# Side-chain swaps in a minibinder against an Actinomycetes protein

The surface covered by the binder comprised a β-strand near the target's N-terminus and the largely hydrophobic helical faces flanking it. The target was an unannotated protein from an Actinomycetes bacterium, or possibly one domain of it. The 80-residue binder paired its third strand with that target strand and laid its second helix alongside.

Target sequence: MEAAGGGAIVCMSSIAAQEEFAGPGSFGPMKAAMTAYASNLSQSLAPKGIRVNVVSPGPVFFEGGNWDTIKTHMEAFYDATVAKMPLKRLGQPNEVANAIAFLASPAASLITGANLVIDGGYTKRIKF

Starting binder: HRYRDPDFERQVADDLGYDEVEIVRTDDPDEPRAIILYEGGMPQLVIAPRGVTLDELLDLARYVVEGQFSLAALLERLRQ

Co-folded model of the target and the binder:
Amino acid sequence: MEAAGGGAIVCMSSIAAQEEFAGPGSFGPMKAAMTAYASNLSQSLAPKGIRVNVVSPGPVFFEGGNWDTIKTHMEAFYDATVAKMPLKRLGQPNEVANAIAFLASPAASLITGANLVIDGGYTKRIKF
Amino acid sequence: HRYRDPDFERQVADDLGYDEVEIVRTDDPDEPRAIILYEGGMPQLVIAPRGVTLDELLDLARYVVEGQFSLAALLERLRQ
């Protein structure tokens, strides 16, 4: 048995693992597999005090990213996406990084096996 | 001296199949705090166990990554 003092693992997934997006066809299945694996890993590593969680971003804008390309070449689709988002904007990379940092920190000490959706309300599922 | 060997991090990234790897160290260079795996400029996997050597951290990272790819490959085959 390892004498490790605990720790954290954070996996980045996507809401595309849960819903279809316009875009590359292999992205969603890969992210779904990563999400399922992280859930299993959270159970096997819990005895070692290692928490495992997933962050699932929605649309995130950054220069050179997918949504930058969509804004340039498919502006109507970009505008429709923004219009559907309750917060009326895409996320930013630092907002994803903040969620990752939180889950990795001691402030999340009771959180393991969770999938934290950070999509500005883009998905409309009710979570209890 | 806290400056790292970029060739080593590139080798680790290549071995794990990622674009880039960052190994976050403490003041003790033999006690890393975390490894961060990147794709497309975005962090994809953060592994931050406490109290491990660099070799143990790299072993854990490989274990996690290989499990992800193995499950993904199985799920893709089952879809066909």

All structures and binding outcomes here were predictions, with no experimental measurements behind them. Each design was made from, and compared with, the best one so far, called the working design.

## Design 1: Pro49Leu

Pro49Leu was expected to weaken binding. The proline, in the binder's pairing strand, had grazed target Gly6, Gly7 and Ala8, whereas leucine made no stable contact and the binder docked differently. The swap was dropped.

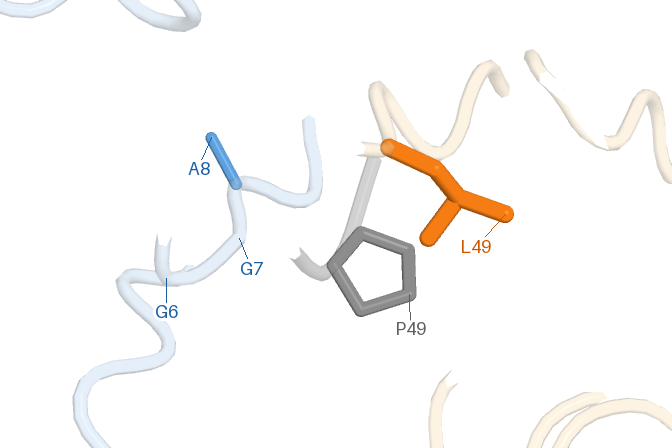
Pro49Leu beside target Gly6, Gly7 and Ala8, with the old side chain gray, the new one orange and target residues blue. These views use one predicted model apiece and draw its polar contacts as dashes; the text follows the consensus of the predictions, so the two can differ.

## Design 2: Ile47Met, Gly67Asp and Gln68Ala

Within the binder, these changes decreased predicted affinity and were discarded. Met47 kept the strand's contact with target Ile9. On the helix, Asp67 gained a hydrogen bond to target Tyr37, while Ala68 retained target Met34 but lost Tyr37. Shortening residue 68 may have cost more than the new bond supplied, although no swap was tested alone.

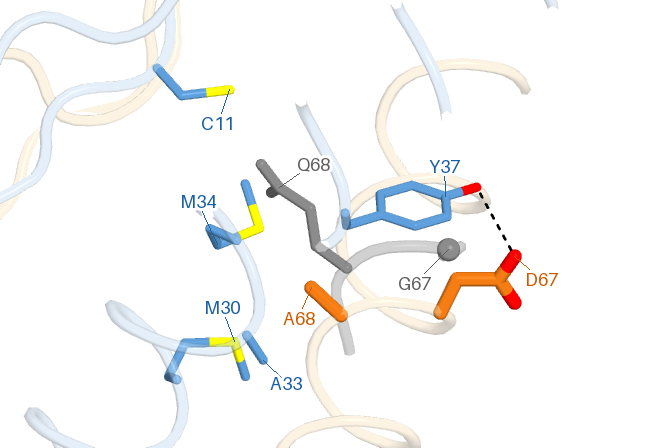
Gln68Ala and Gly67Asp near target Met34 and Tyr37.

## Design 3: Ala48Gly and Gly67Lys

The binder with Ala48Gly and Gly67Lys was predicted to bind about as avidly as the working design. Gly48 lost alanine's backbone hydrogen bond with target Ala8, and Lys67 found no lasting partner. The binder adopted another pose, making the tie hard to interpret, and neither swap was kept.

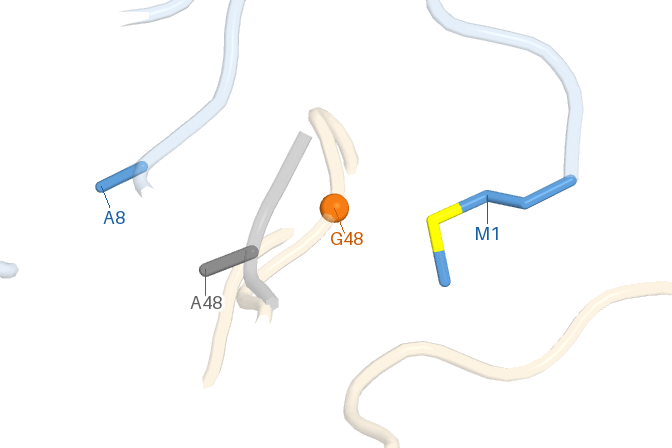
Ala48Gly with target Met1 and Ala8.

## Design 4: Ile47Leu

Ile47Leu was expected to leave binding essentially as it was. Both isomers rested against target Ile9, suggesting that this hydrophobic contact was insensitive to branching. Isoleucine stayed.

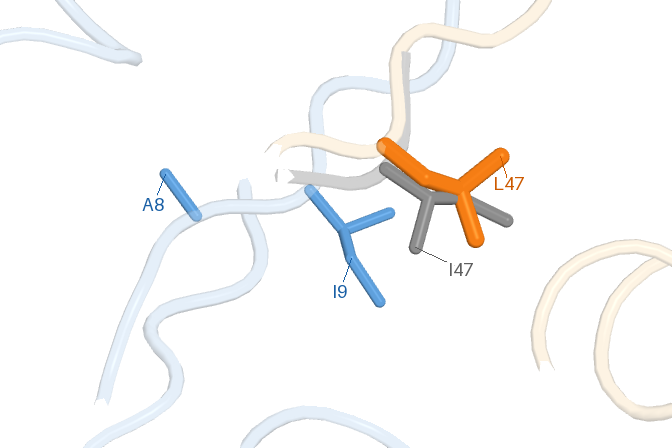
Ile47Leu beside target Ala8 and Ile9.

## Design 5: Gln68Met, Leu71Ile and Leu75Phe

Together, these helix swaps increased computed affinity, giving a new working design. Met68 kept glutamine's contacts with target Met34 and Tyr37 and also reached Cys11. Ile71 held target Tyr37 and exchanged Ala36 for Ala33 and Met34. Phe75 extended from target Ala33 to Pro29 and Met30. Fuller nonpolar coverage of this hydrophobic face plausibly explained the gain, though the individual contributions were unresolved.

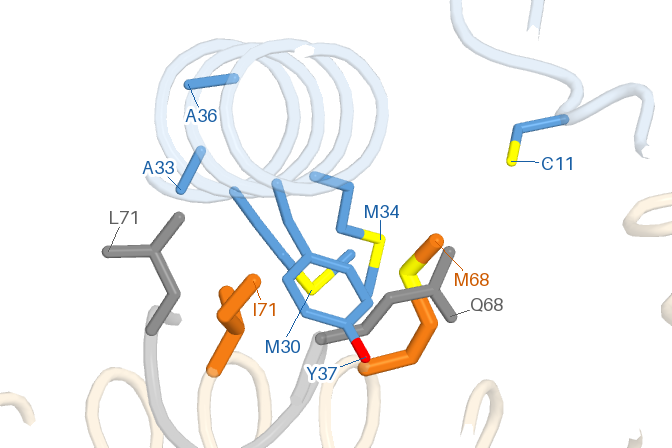
Leu71Ile and Gln68Met against target Cys11, Ala33, Met34 and Tyr37.

## Design 6: Phe75Ala and Arg79Trp

The binder carrying Phe75Ala and Arg79Trp was modelled to bind about as well as the working design. Ala75 lost target Met30 and only brushed Pro29 and Ala33. Where arginine had skimmed target Ser26, Trp79 lay against Ser26 and Pro29 and hydrogen-bonded to the Gly25 backbone. One aromatic ring may have compensated for the other, but the pair was not adopted.

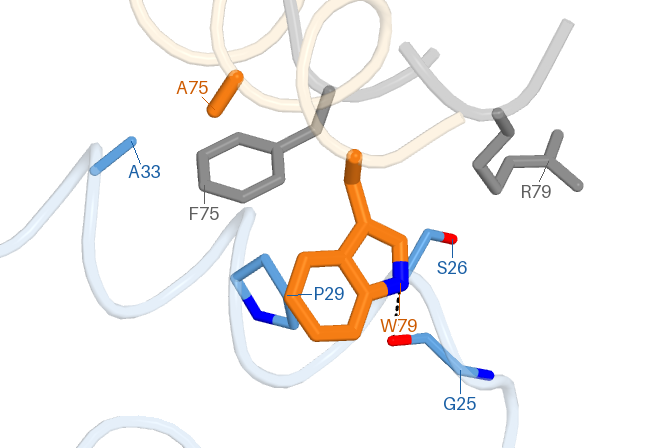
Phe75Ala and Arg79Trp near target Gly25, Ser26, Pro29 and Ala33, with the old binder laid onto the new pose.

## Design 7: Ala48Val

Ala48Val was expected to reduce binding and was not retained. Valine preserved the backbone bond with target Ala8 and added contact with target Ala104, but binder Met68 lost target Met34. The branched side chain may have been too bulky for the binder to seat as before.

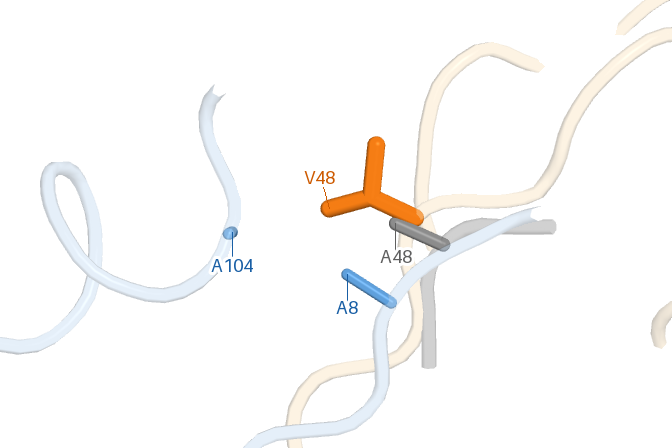
Ala48Val with target Ala8 and Ala104.

## Design 8: Val64Ala and Ile71Lys

These helix changes sharply decreased predicted affinity. Val64 had touched target Leu41 and hydrogen-bonded through its backbone to Tyr37, but alanine scarcely reached either. Lys71 gave up isoleucine's hold on target Ala33, Met34 and Tyr37, and the pose shifted. Lost nonpolar bulk and a charge facing a hydrophobic patch could each have contributed, and both swaps were dropped.

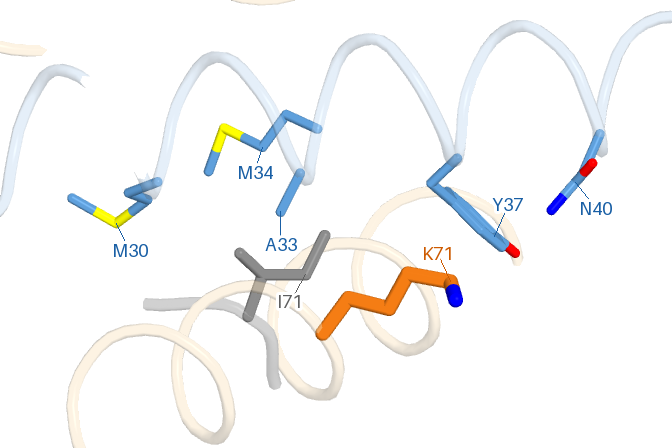
Ile71Lys near target Ala33, Met34 and Tyr37.

## Design 9: Arg50Glu

The binder with Arg50Glu was predicted to bind far less avidly than the working design. At the end of the pairing strand, arginine had hydrogen-bonded to the backbones of target Gly5 and Gly6. With glutamate, the binder could not be placed reliably. A carboxylate cannot donate hydrogen bonds to backbone carbonyls as arginine can, which may explain the loss. Arginine stayed.

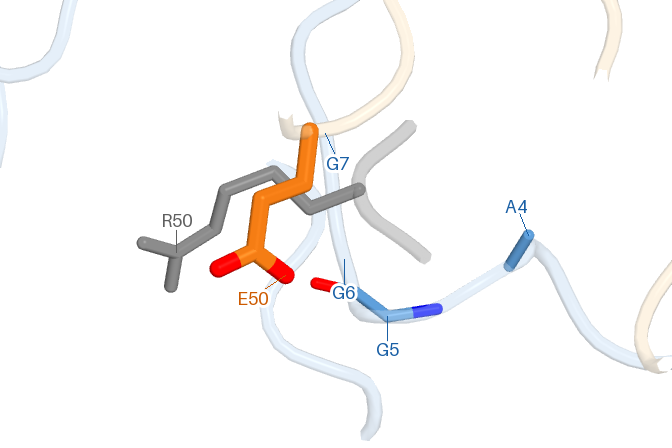
Arg50Glu beside target Ala4, Gly5, Gly6 and Gly7.

## Design 10: Ile47Ala, Asp59Arg and Tyr63Phe

This combination was expected to leave binding roughly unchanged and was not kept. Ala47 largely withdrew from target Ile9, which binder Leu60 now touched, perhaps in compensation. On the helix, residue 59 made no stable target contact in either form, and residue 63 moved from target Met1 to Leu41.

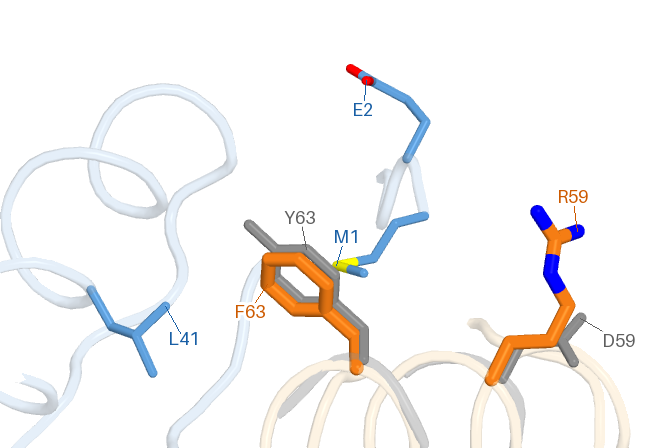
Tyr63Phe and Asp59Arg with target Met1, Glu2 and Leu41.

## Design 11: Val46Phe

Within the binder, Val46Phe increased computed affinity and was carried forward. This strand residue kept its backbone bond with target Val10 and its contact with Ile100, while the ring reached Ala104, probably burying more nonpolar surface. The backbone of binder Tyr63 also gained a hydrogen bond to target Tyr37.

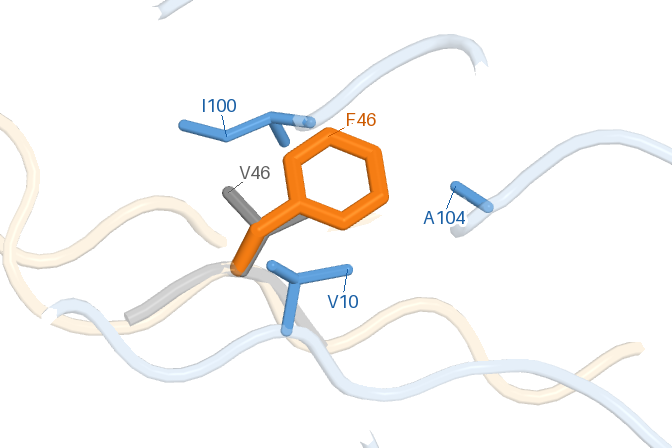
Val46Phe against target Val10, Ile100 and Ala104.

## Design 12: Ala48Val alongside Phe46

The binder with Ala48Val was now predicted to bind far less avidly than the working design. The bond with target Ala8 survived, but binder Met42 lost target Met12 and Val96, and binder Pro43 also lost Met12. Crowding between Val48 and Phe46, on the same face of the strand, may have displaced its far end. Alanine stayed.

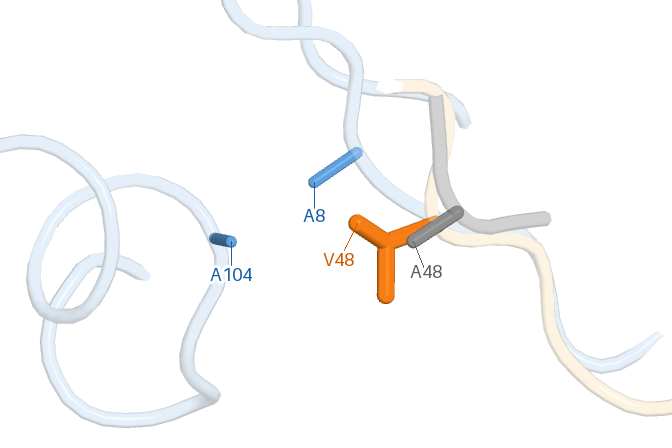
Ala48Val near target Ala8 and Ala104.

## Design 13: Phe46Val, Ile47Val and Ala48Val

These strand swaps were expected to weaken binding greatly and were discarded. The backbone bonds with target Val10 and Ala8 persisted, as did the contact with Ile9, but residue 46 no longer reached target Ala104. Val48, already unfavorable alone, was a likely contributor even without the neighboring ring.

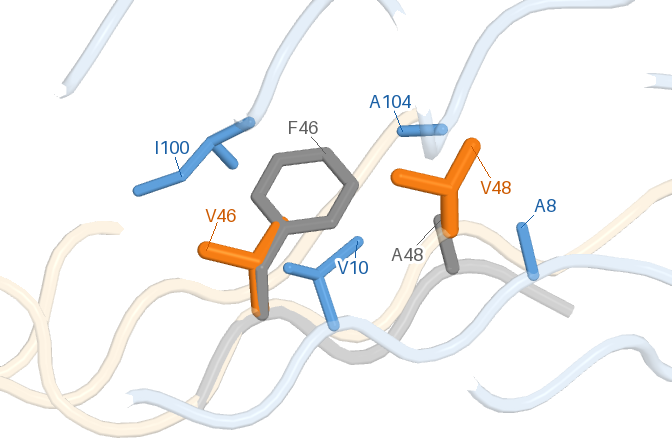
Phe46Val and Ala48Val with target Ala8, Val10, Ile100 and Ala104.

## Design 14: Phe46Val and Phe69Gln

This pair increased predicted affinity and became the working design. Val46 relinquished target Ala104 but kept Val10 and Ile100, and helix residue 69 had no stable target contact before or after. The binder now differed from design 5 only by Gln69, pointing to a benefit from that swap which the contacts did not explain.

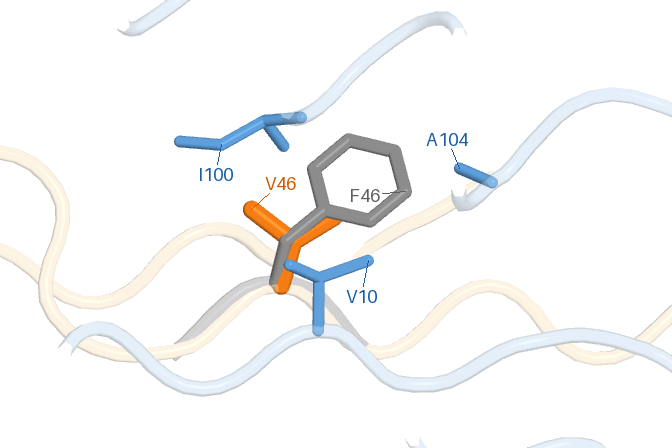
Phe46Val beside target Val10, Ile100 and Ala104.

## Design 15: Pro49Leu in the updated binder

The binder with Pro49Leu was modelled to bind about as avidly as the working design. Unlike in design 1, leucine found a hydrophobic partner, target Ile50. Binder Gln44, however, lost its hydrogen bond to target Lys31, and binder Met68 lost target Cys11, possibly cancelling the gain. Proline was retained.

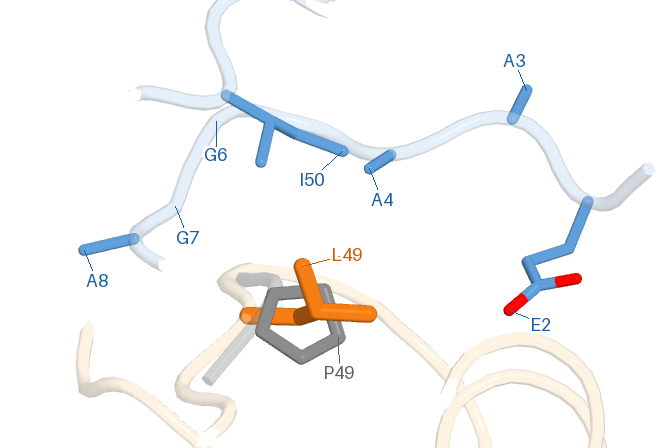
Pro49Leu near target Gly6, Gly7, Ala8 and Ile50.

## Design 16: Met42Leu, Pro43Glu and Phe75Tyr

These swaps were expected to weaken binding and were dropped. At the start of the strand, Leu42 held target Met12 and Phe62 but lost Val96, while Glu43 kept Ile100 but lost Met12. Tyr75, like phenylalanine, touched target Pro29 and Met30. Poorer packing and a new charge in the hydrophobic patch around Met12 offered a possible explanation, though no swap was isolated.

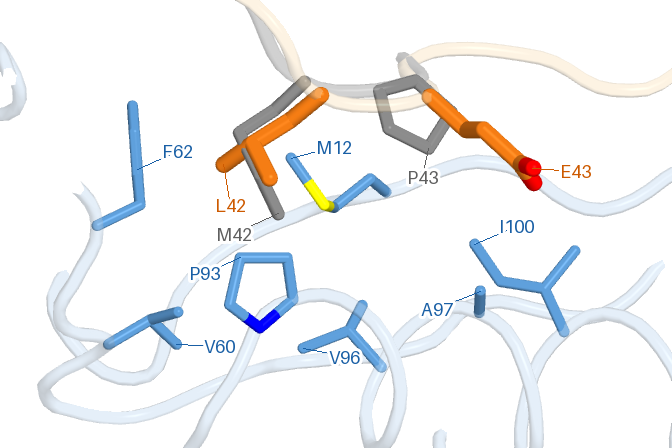
Met42Leu and Pro43Glu among target Met12, Phe62, Val96 and Ile100.

## Design 17: Val24Trp

Within the binder, Val24Trp greatly decreased computed affinity and was not kept. Neither side chain at this first-strand position made lasting contact with the target, yet binder Gln44 lost its bond to target Lys31. The contacts did little to explain so large an effect; the bulky indole may have disturbed the binder's own fold.

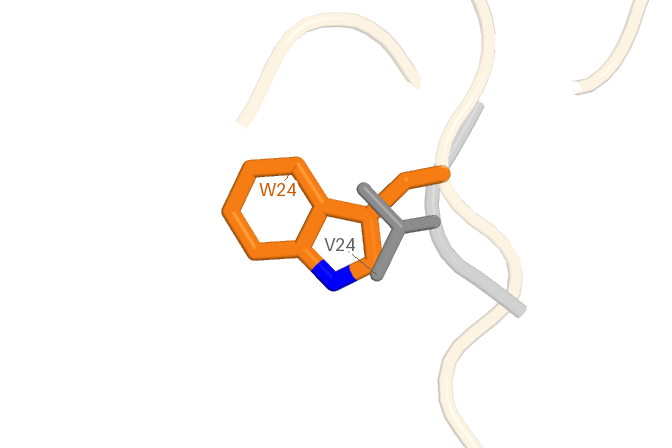
Val24Trp, with no target residue close enough to be drawn.

## The final binder

Design 14 was the best overall, with a confidently modelled interface and far better predicted binding than the start. It carried Gln68Met, Phe69Gln, Leu71Ile and Leu75Phe.

Final sequence: HRYRDPDFERQVADDLGYDEVEIVRTDDPDEPRAIILYEGGMPQLVIAPRGVTLDELLDLARYVVEGMQSIAALFERLRQ

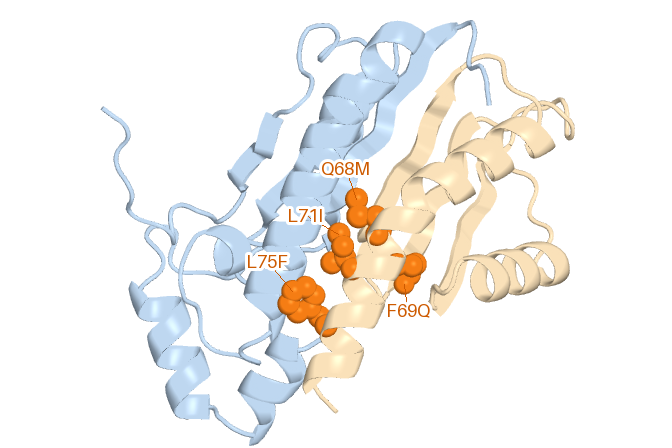
The final complex, with the target pale blue, the binder pale orange and side chains that differ from the start as orange spheres.

## What the target wanted from a binder

The predictions favored a strand whose residues 44, 46, 48 and 50 paired with the backbones of target Met12, Val10, Ala8 and Gly6. Along it, they favored nonpolar Met42 and Pro43 near target Met12, a small residue at 48 and arginine at 50. Binder position 46 accepted valine or phenylalanine against target Ile100, with phenylalanine ahead when swapped alone, and position 47 tolerated smaller or differently branched aliphatic groups.

On the binder's helix, the predictions favored hydrophobic Val64, Met68 and Ile71 over target Met34, Tyr37 and Leu41, an aromatic ring near target Pro29, and glutamine at 69, off the interface. The swaps to avoid were valine at 48, glutamate at 50 and tryptophan at 24. Shrinking residue 64 or 68 and placing a charge at 43 or 71 were also disfavored, although only tested in combination with other swaps.